Antibody variants against a Nitrososphaerota solute-binding protein

The antibody Fv covers a mostly helical surface of its target, where aromatic and aliphatic side chains lie among charged and polar ones. The target is a solute-binding protein family 3/N-terminal domain-containing protein from Nitrososphaerota, possibly just one domain of it.

Target sequence: MGIASAAEYIDFFVNLNMGENVPLISFVNNEKMVLKQKLENKNIPKEPLKKGIEILEQLAKEISEMGQDKVIEKYQK

Starting antibody: VH: QVQLVQSGAEVKKPGASVKVSCKASGYPIIVFGIHWVRQAPGQGLEWMGYIFELDSETKYNEKFKGKATMTSDTSASTAYMELSSLRSDDTAVYYCARSGLTKPVMLYWGQGTTVTVSS VL: DIVMTQSPSTLSASVGDRVTITCKASQSVSTKLAWYQQKPGKAPKLLISDASKLVSGVPSRFSGSGSGTEFTLTISSLQPDDFATYFCQQLYSPPYTFGQGTKLEIK

Structure prediction before any mutation:
Amino acid sequence: MGIASAAEYIDFFVNLNMGENVPLISFVNNEKMVLKQKLENKNIPKEPLKKGIEILEQLAKEISEMGQDKVIEKYQK
Amino acid sequence: QVQLVQSGAEVKKPGASVKVSCKASGYPIIVFGIHWVRQAPGQGLEWMGYIFELDSETKYNEKFKGKATMTSDTSASTAYMELSSLRSDDTAVYYCARSGLTKPVMLYWGQGTTVTVSS
Amino acid sequence: DIVMTQSPSTLSASVGDRVTITCKASQSVSTKLAWYQQKPGKAPKLLISDASKLVSGVPSRFSGSGSGTEFTLTISSLQPDDFATYFCQQLYSPPYTFGQGTKLEIK
Repeated sequence: MGIASAAEYIDFFVNLNMGENVPLISFVNNEKMVLKQKLENKNIPKEPLKKGIEILEQLAKEISEMGQDKVIEKYQK
Repeated sequence: QVQLVQSGAEVKKPGASVKVSCKASGYPIIVFGIHWVRQAPGQGLEWMGYIFELDSETKYNEKFKGKATMTSDTSASTAYMELSSLRSDDTAVYYCARSGLTKPVMLYWGQGTTVTVSS
Repeated sequence: DIVMTQSPSTLSASVGDRVTITCKASQSVSTKLAWYQQKPGKAPKLLISDASKLVSGVPSRFSGSGSGTEFTLTISSLQPDDFATYFCQQLYSPPYTFGQGTKLEIK
């Protein structure tokens, strides 16, 4: 399933120390924007893209509710 | 945890082909790109291309167009690279590596697959 | 294609030394440059992204700098684990070319 993809986004953000330059929400929103742009391409399957967007939307919601540090803690054991 | 596991070493004769696999474990691979990198014996690293598995978007280094074909099987969480019309100078270690969508830096690497082409 | 040229090709040094490896691009790559460490028989390991951003878990004795066409990787006090080959890679535009490598050897 695609649910483990949230942990992958967090792992990438943390391991590259992206937080030194950008907040997590900015990374999440940028990734979401790129997937939404790919949805405009009628020659590709849309369901995987929609699942990816849903994961990123849930991450954005969690960041809003619990803050960046708690979200990182949640997805990194 | 992210792991990329590649298929085992291959010994081939000139003119044959080989298909190297790169299986991701611990997560689906559909949201990140897979790159292929070559390293001939005692030599440096060469970027061969990437495939974005979500939409099968590919970009090849022109040097390897016609030699390499990159594909994926999203249901198996596996990327493939096929090398055709093998010659002795195709002898190398072939790595797969994973990058982010907006950040093409290669954070996770497979262990490498040695392909030996000898007569 | 953007050509990446590393210098030196081989560097001999002792534990405790400060070492610097240079990478030059044939045209500007902004800050889109990564550094990798590779030990024999192993896959490369990412050390630095975006010219200067140290990857999590990489020792702080490693640092990177530069923008445009000239970049450096510095190891402030060489340790036994640091003897390896180092590669730069531009990530500005495909093909994402690597430098030819710098082999760091024990003196």

Antibody residues carry H: (heavy chain) or L: (light chain), and target residues have no prefix. Numbering is sequential along each chain, and CDRs are the antibody's binding loops. Every structure and every effect of a swap comes from computer prediction, not measurement.

The first step combines H:Pro28→Gly in CDR-H1, H:Ser99→Asn in CDR-H3 and L:Ser56→Gly in CDR-L2. H:Pro28 rests on Ala4, H:Ser99 grazes Phe12, and L:Ser56 shares a backbone hydrogen bond with Asn15. The model suggests that these swaps leave affinity far lower than before. No reliable pose emerges; two new glycines may loosen the loops, but no single swap can be blamed.

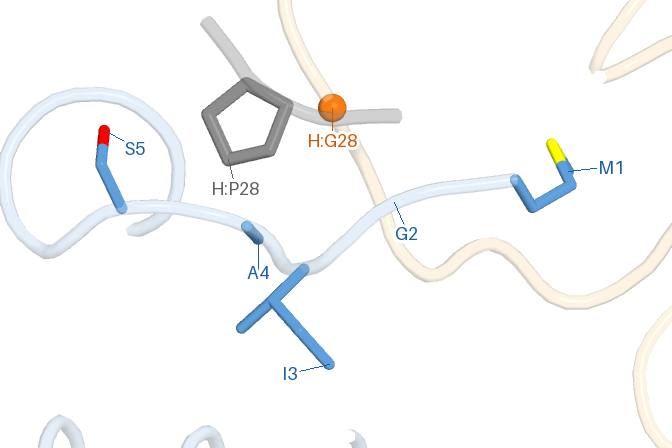
H:Pro28→Gly near Ala4 and Ser5, with the old side chain gray, the new residue orange and the target's residues blue. Here and below, any dashes link polar atoms that lie close in one sampled model; the text follows the consensus of the predictions, so the two can differ.

H:Thr102→Tyr changes a CDR-H3 residue that hydrogen-bonds to Glu31 and touches Val34. In simulations, this variant is predicted to bind less favorably than the current lead, still the starting design. Its placement is uncertain, but the ring may be too large for the site.

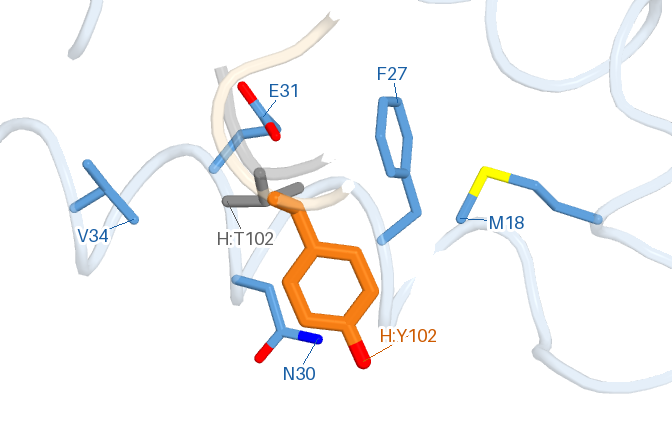
H:Thr102→Tyr near Asn30, Glu31 and Val34.

H:Asp55→Glu lengthens a CDR-H2 side chain that forms a salt bridge with Lys38 and lies against Ile44. The swap is predicted to weaken binding and gives no dependable pose. Since the charge is unchanged, the reach of the carboxylate probably matters.

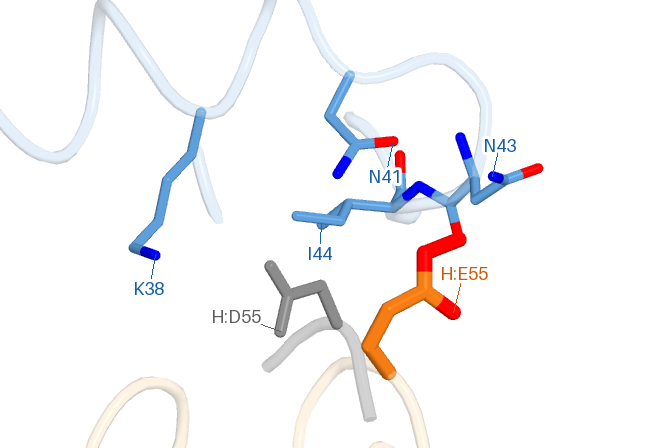
H:Asp55→Glu near Lys38 and Ile44.

H:Tyr108→Asn replaces a CDR-H3 residue that hydrogen-bonds to Asp11. Binding is expected to decrease relative to the current lead. The new contacts are unclear, though asparagine may be too short to span the same gap.

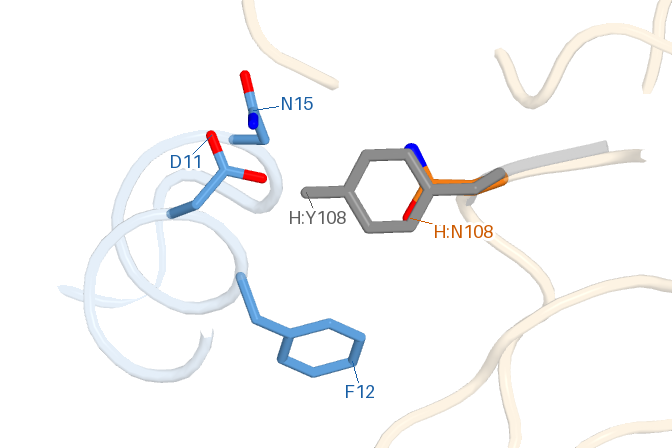
H:Tyr108→Asn near Asp11, Phe12 and Asn15.

The next step joins H:Pro28→His, H:Thr102→His and H:Val105→Leu. The proline touches Ala4, the threonine Glu31 and Val34, and the valine Leu16. With these swaps, the antibody is predicted to bind far worse. It cannot be placed confidently, and crowding by three larger side chains is only one possibility.

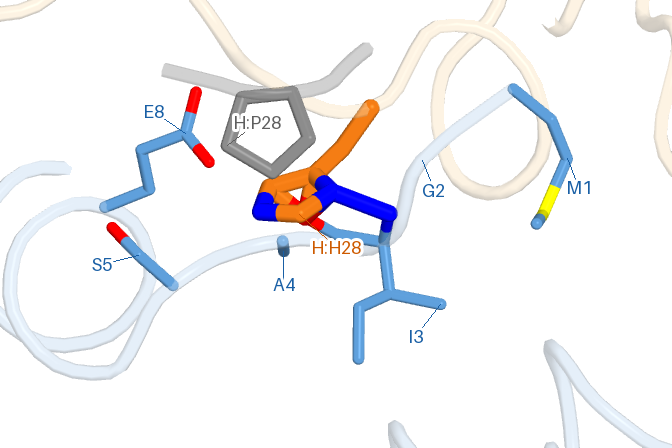
H:Pro28→His near Ala4, Ser5 and Glu8.

H:Pro28→Ser, H:Val31→Tyr and H:Lys103→Ile also come together. In CDR-H1 the proline meets Ala4 and the valine Tyr9, while the CDR-H3 lysine lies along Phe12 and Met18. The model suggests higher affinity, and this variant becomes the current lead. H:Ser28 brushes Glu8, H:Tyr31 reaches Ser5 and Gly52, and H:Ile103 keeps the lysine's partners while adding Phe27. A ring can lie close to a helix at a glycine, and isoleucine suits a nonpolar patch, so both may help, though the three effects cannot be separated.

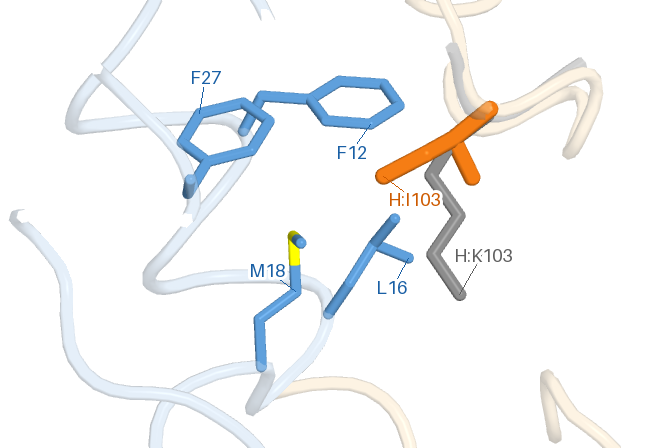
H:Lys103→Ile near Phe12, Met18 and Phe27.

L:Ser49→Ile alters a framework residue that only just reaches Leu16. In simulations of the complex, the variant's computed binding is less favorable than that of the current lead. Isoleucine does settle against Leu16, an apparently suitable pairing, so the contacts do not explain the loss.

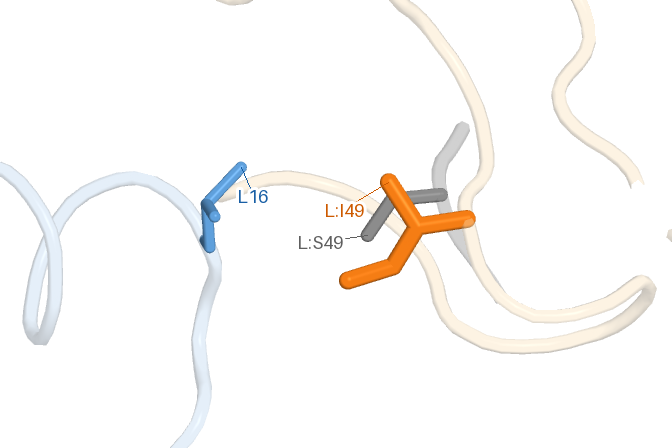
L:Ser49→Ile beside Leu16.

Next come H:Tyr31→Phe, H:Leu54→Val and H:Ile103→Arg. The tyrosine contacts Ser5 and Gly52, the CDR-H2 leucine Pro48 and Leu49, and the isoleucine Phe12, Met18 and Phe27. The set is predicted to leave binding about unchanged and is not kept. H:Phe31 meets Ala4, Tyr9, Gly52 and Ile55, H:Val54 holds both partners, and H:Arg103 retains only Phe12. Elsewhere, H:Phe52 leaves Lys38, and L:Leu54 loses its backbone hydrogen bond to Asn17. Broader packing by the ring may offset these losses.

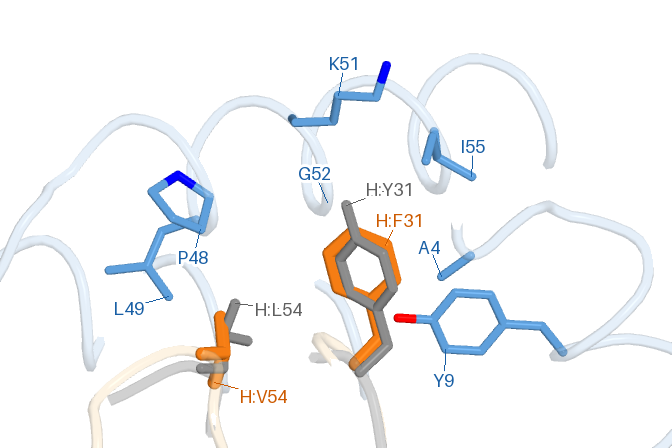
H:Tyr31→Phe and H:Leu54→Val near Tyr9, Pro48, Leu49 and Gly52.

H:Tyr31→Phe returns with H:Gly100→Pro and H:Thr102→Ser. The tyrosine sits against Ser5 and Gly52, the glycine skims Phe12, and the threonine engages Glu31 and Val34. Binding is expected to stay roughly level, so the current lead stands. This time H:Phe31 has no steady contact, while H:Pro100 presses on Phe12 and Phe27. H:Ser102 touches Asn30 and still hydrogen-bonds to Glu31, as the H:Leu101 backbone now does, but H:Leu107 leaves Asn15. Gains in CDR-H3 may balance the lost contacts.

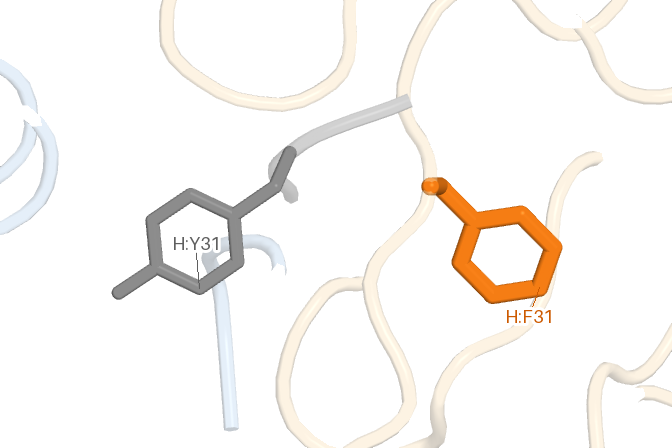
H:Tyr31→Phe, with the old binder laid onto the new pose and no target residue close enough to draw.

Another step combines H:Asp55→Ala, H:Ser99→Ala and L:Val55→Leu. The aspartate pairs with Lys38 and touches Ile44, the serine grazes Phe12, and the CDR-L2 valine lightly meets Asn15, Leu16 and Asn17. If these swaps are made, the antibody is predicted to bind far worse. No trustworthy pose results. Removing the salt bridge is a plausible cause, although the other swaps may contribute.

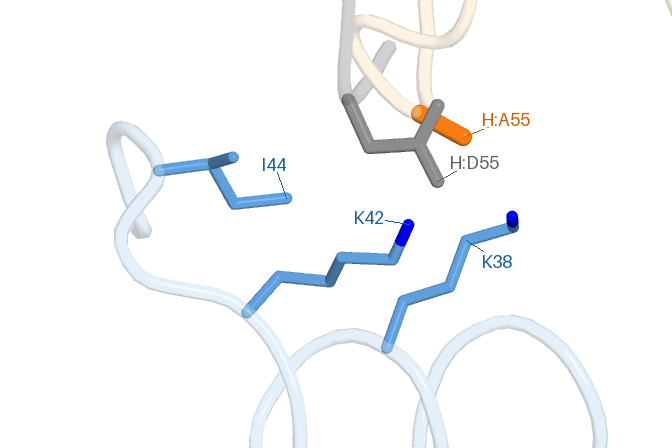
H:Asp55→Ala near Lys38 and Ile44, with the variant laid onto the earlier design's pose.

L:Ser56→Asn changes a residue that lies against Asn15 and hydrogen-bonds to it, backbone to backbone. The model suggests that affinity stays about where it was, and the serine is retained. Asparagine makes the same contacts, probably because this bond needs no side-chain atoms.

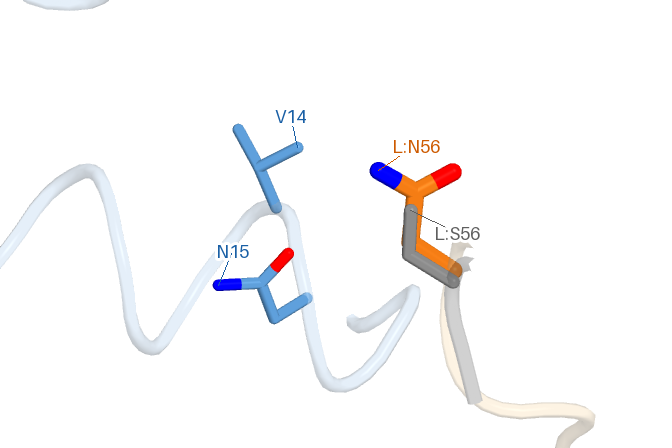
L:Ser56→Asn near Val14 and Asn15.

H:Tyr31→Asp, H:Phe52→Glu and H:Leu101→His follow. The tyrosine touches Ser5 and Gly52, the phenylalanine Lys38, and the leucine Glu31, Val34 and Leu35. In simulations, this variant is predicted to bind less favorably than the current lead. H:Asp31 hydrogen-bonds to Tyr9, H:Glu52 forms a salt bridge with Lys38, H:His101 keeps only Val34, and H:Tyr27 picks up Ala7. Polar groups must shed water to pair up, so the new bonds may not repay the lost packing.

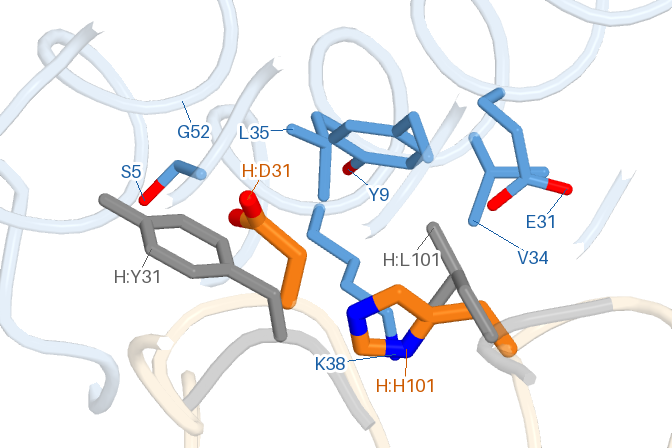
H:Tyr31→Asp and H:Leu101→His near Tyr9, Val34 and Leu35.

L:Lys53→Thr replaces a CDR-L2 residue that forms a salt bridge with Glu20 and a hydrogen bond with Asn21. The swap is predicted to strengthen binding greatly and joins the current lead. Threonine keeps the Asn21 bond and nestles against Asn17. H:Thr102 regains a backbone bond to Glu31, while H:Phe52 loses Lys38, H:Leu107 loses Asn15, and H:Tyr108 loses Asp11. A short side chain may cost less to hold still than a flexible lysine, but the contacts do not fully explain so large a gain.

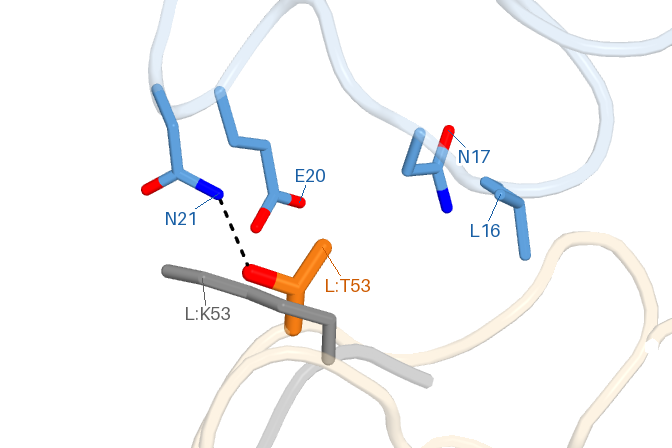
L:Lys53→Thr near Asn17, Glu20 and Asn21.

On the heavy chain, H:Glu53→Pro alters a CDR-H2 residue with no steady target contact. Binding is expected to increase, and this swap is carried forward too. Proline has no steady contact either, but neighboring H:Phe52 now rests on Leu35 and Lys38, and H:Tyr108 recovers its bond to Asp11. Proline restricts the backbone and may hold the loop in a useful shape.

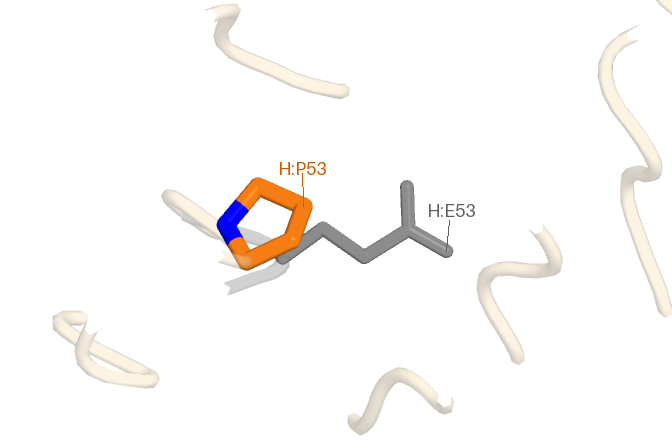
H:Glu53→Pro, with no target residue close enough to draw.

H:Tyr31→Arg replaces a residue that by now contacts Ser5, Tyr9, Gly52 and Ile55 and hydrogen-bonds to the backbones of Pro48 and Gly52. With this swap, the antibody is predicted to bind worse. Arginine keeps only the packing against Tyr9 and Gly52, and H:Phe32 loses Phe12. A flexible, charged chain probably fills this space less well than a ring.

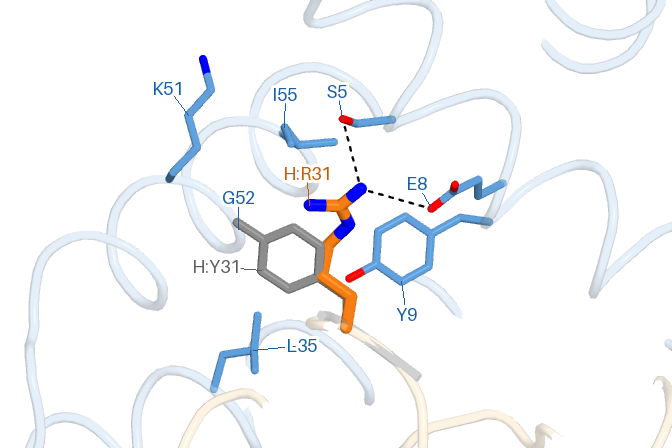
H:Tyr31→Arg near Ser5, Tyr9, Gly52 and Ile55.

H:Ser28→Thr adds a methyl group to a residue whose backbone now hydrogen-bonds to Glu8. The model suggests that affinity remains about the same, so the serine stays. The bond persists, and the methyl apparently finds nothing new to touch.

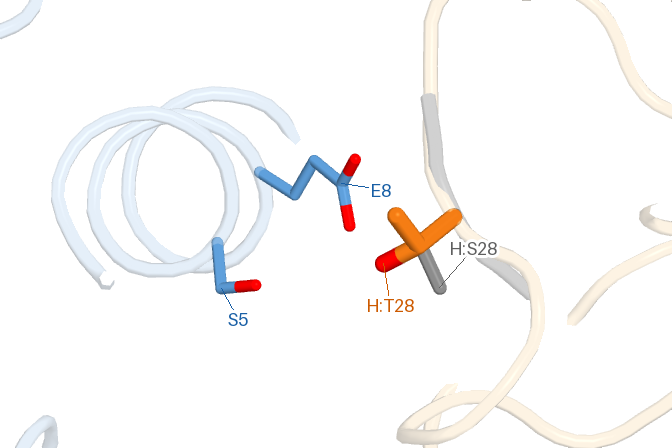
H:Ser28→Thr near Ser5 and Glu8.

The best design overall carries H:Pro28→Ser, H:Val31→Tyr, H:Glu53→Pro, H:Lys103→Ile and L:Lys53→Thr. Its interface is modelled with confidence, and it is predicted to bind far better than the start.

Final antibody: VH: QVQLVQSGAEVKKPGASVKVSCKASGYSIIYFGIHWVRQAPGQGLEWMGYIFPLDSETKYNEKFKGKATMTSDTSASTAYMELSSLRSDDTAVYYCARSGLTIPVMLYWGQGTTVTVSS VL: DIVMTQSPSTLSASVGDRVTITCKASQSVSTKLAWYQQKPGKAPKLLISDASTLVSGVPSRFSGSGSGTEFTLTISSLQPDDFATYFCQQLYSPPYTFGQGTKLEIK

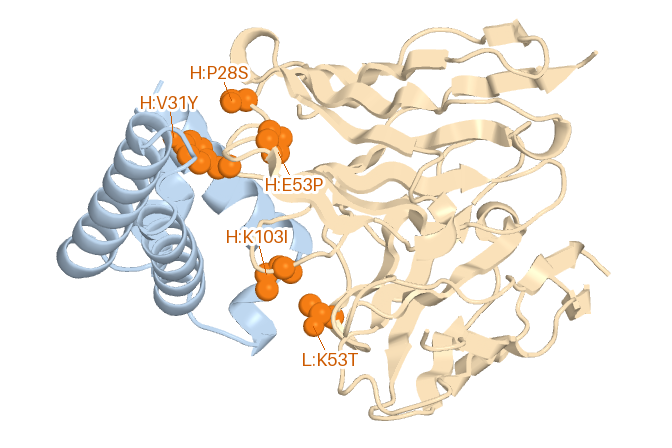
The whole final complex, with the target pale blue, the binder pale orange and side chains that differ from the start as orange spheres.

Against this target, the predictions favor nonpolar cover for Phe12, Leu16, Met18 and Phe27, supplied by H:Phe32, H:Ile103, H:Val105 and H:Leu107, although arginine in place of H:Ile103 is tolerated in one combination. They also favor an aromatic ring such as H:Tyr31 near Tyr9 and Gly52, with H:Phe52 and H:Leu101 against Leu35 and H:Leu54 against Pro48 and Leu49.

Among the polar contacts, length appears to matter. The preferred pairings are H:Asp55 with Lys38, a small hydroxyl residue like H:Thr102 with Glu31, the long H:Tyr108 with Asp11, and the compact L:Thr53 with Asn17 and Asn21. H:Pro53 seems to help indirectly, while H:Ser28 and L:Ser56, which hydrogen-bond through their backbones, each accept a similar small polar residue. The predictions argue against replacing H:Tyr31 with a charged residue, enlarging H:Thr102 or L:Ser49, shortening H:Tyr108, or changing H:Asp55 even to glutamate.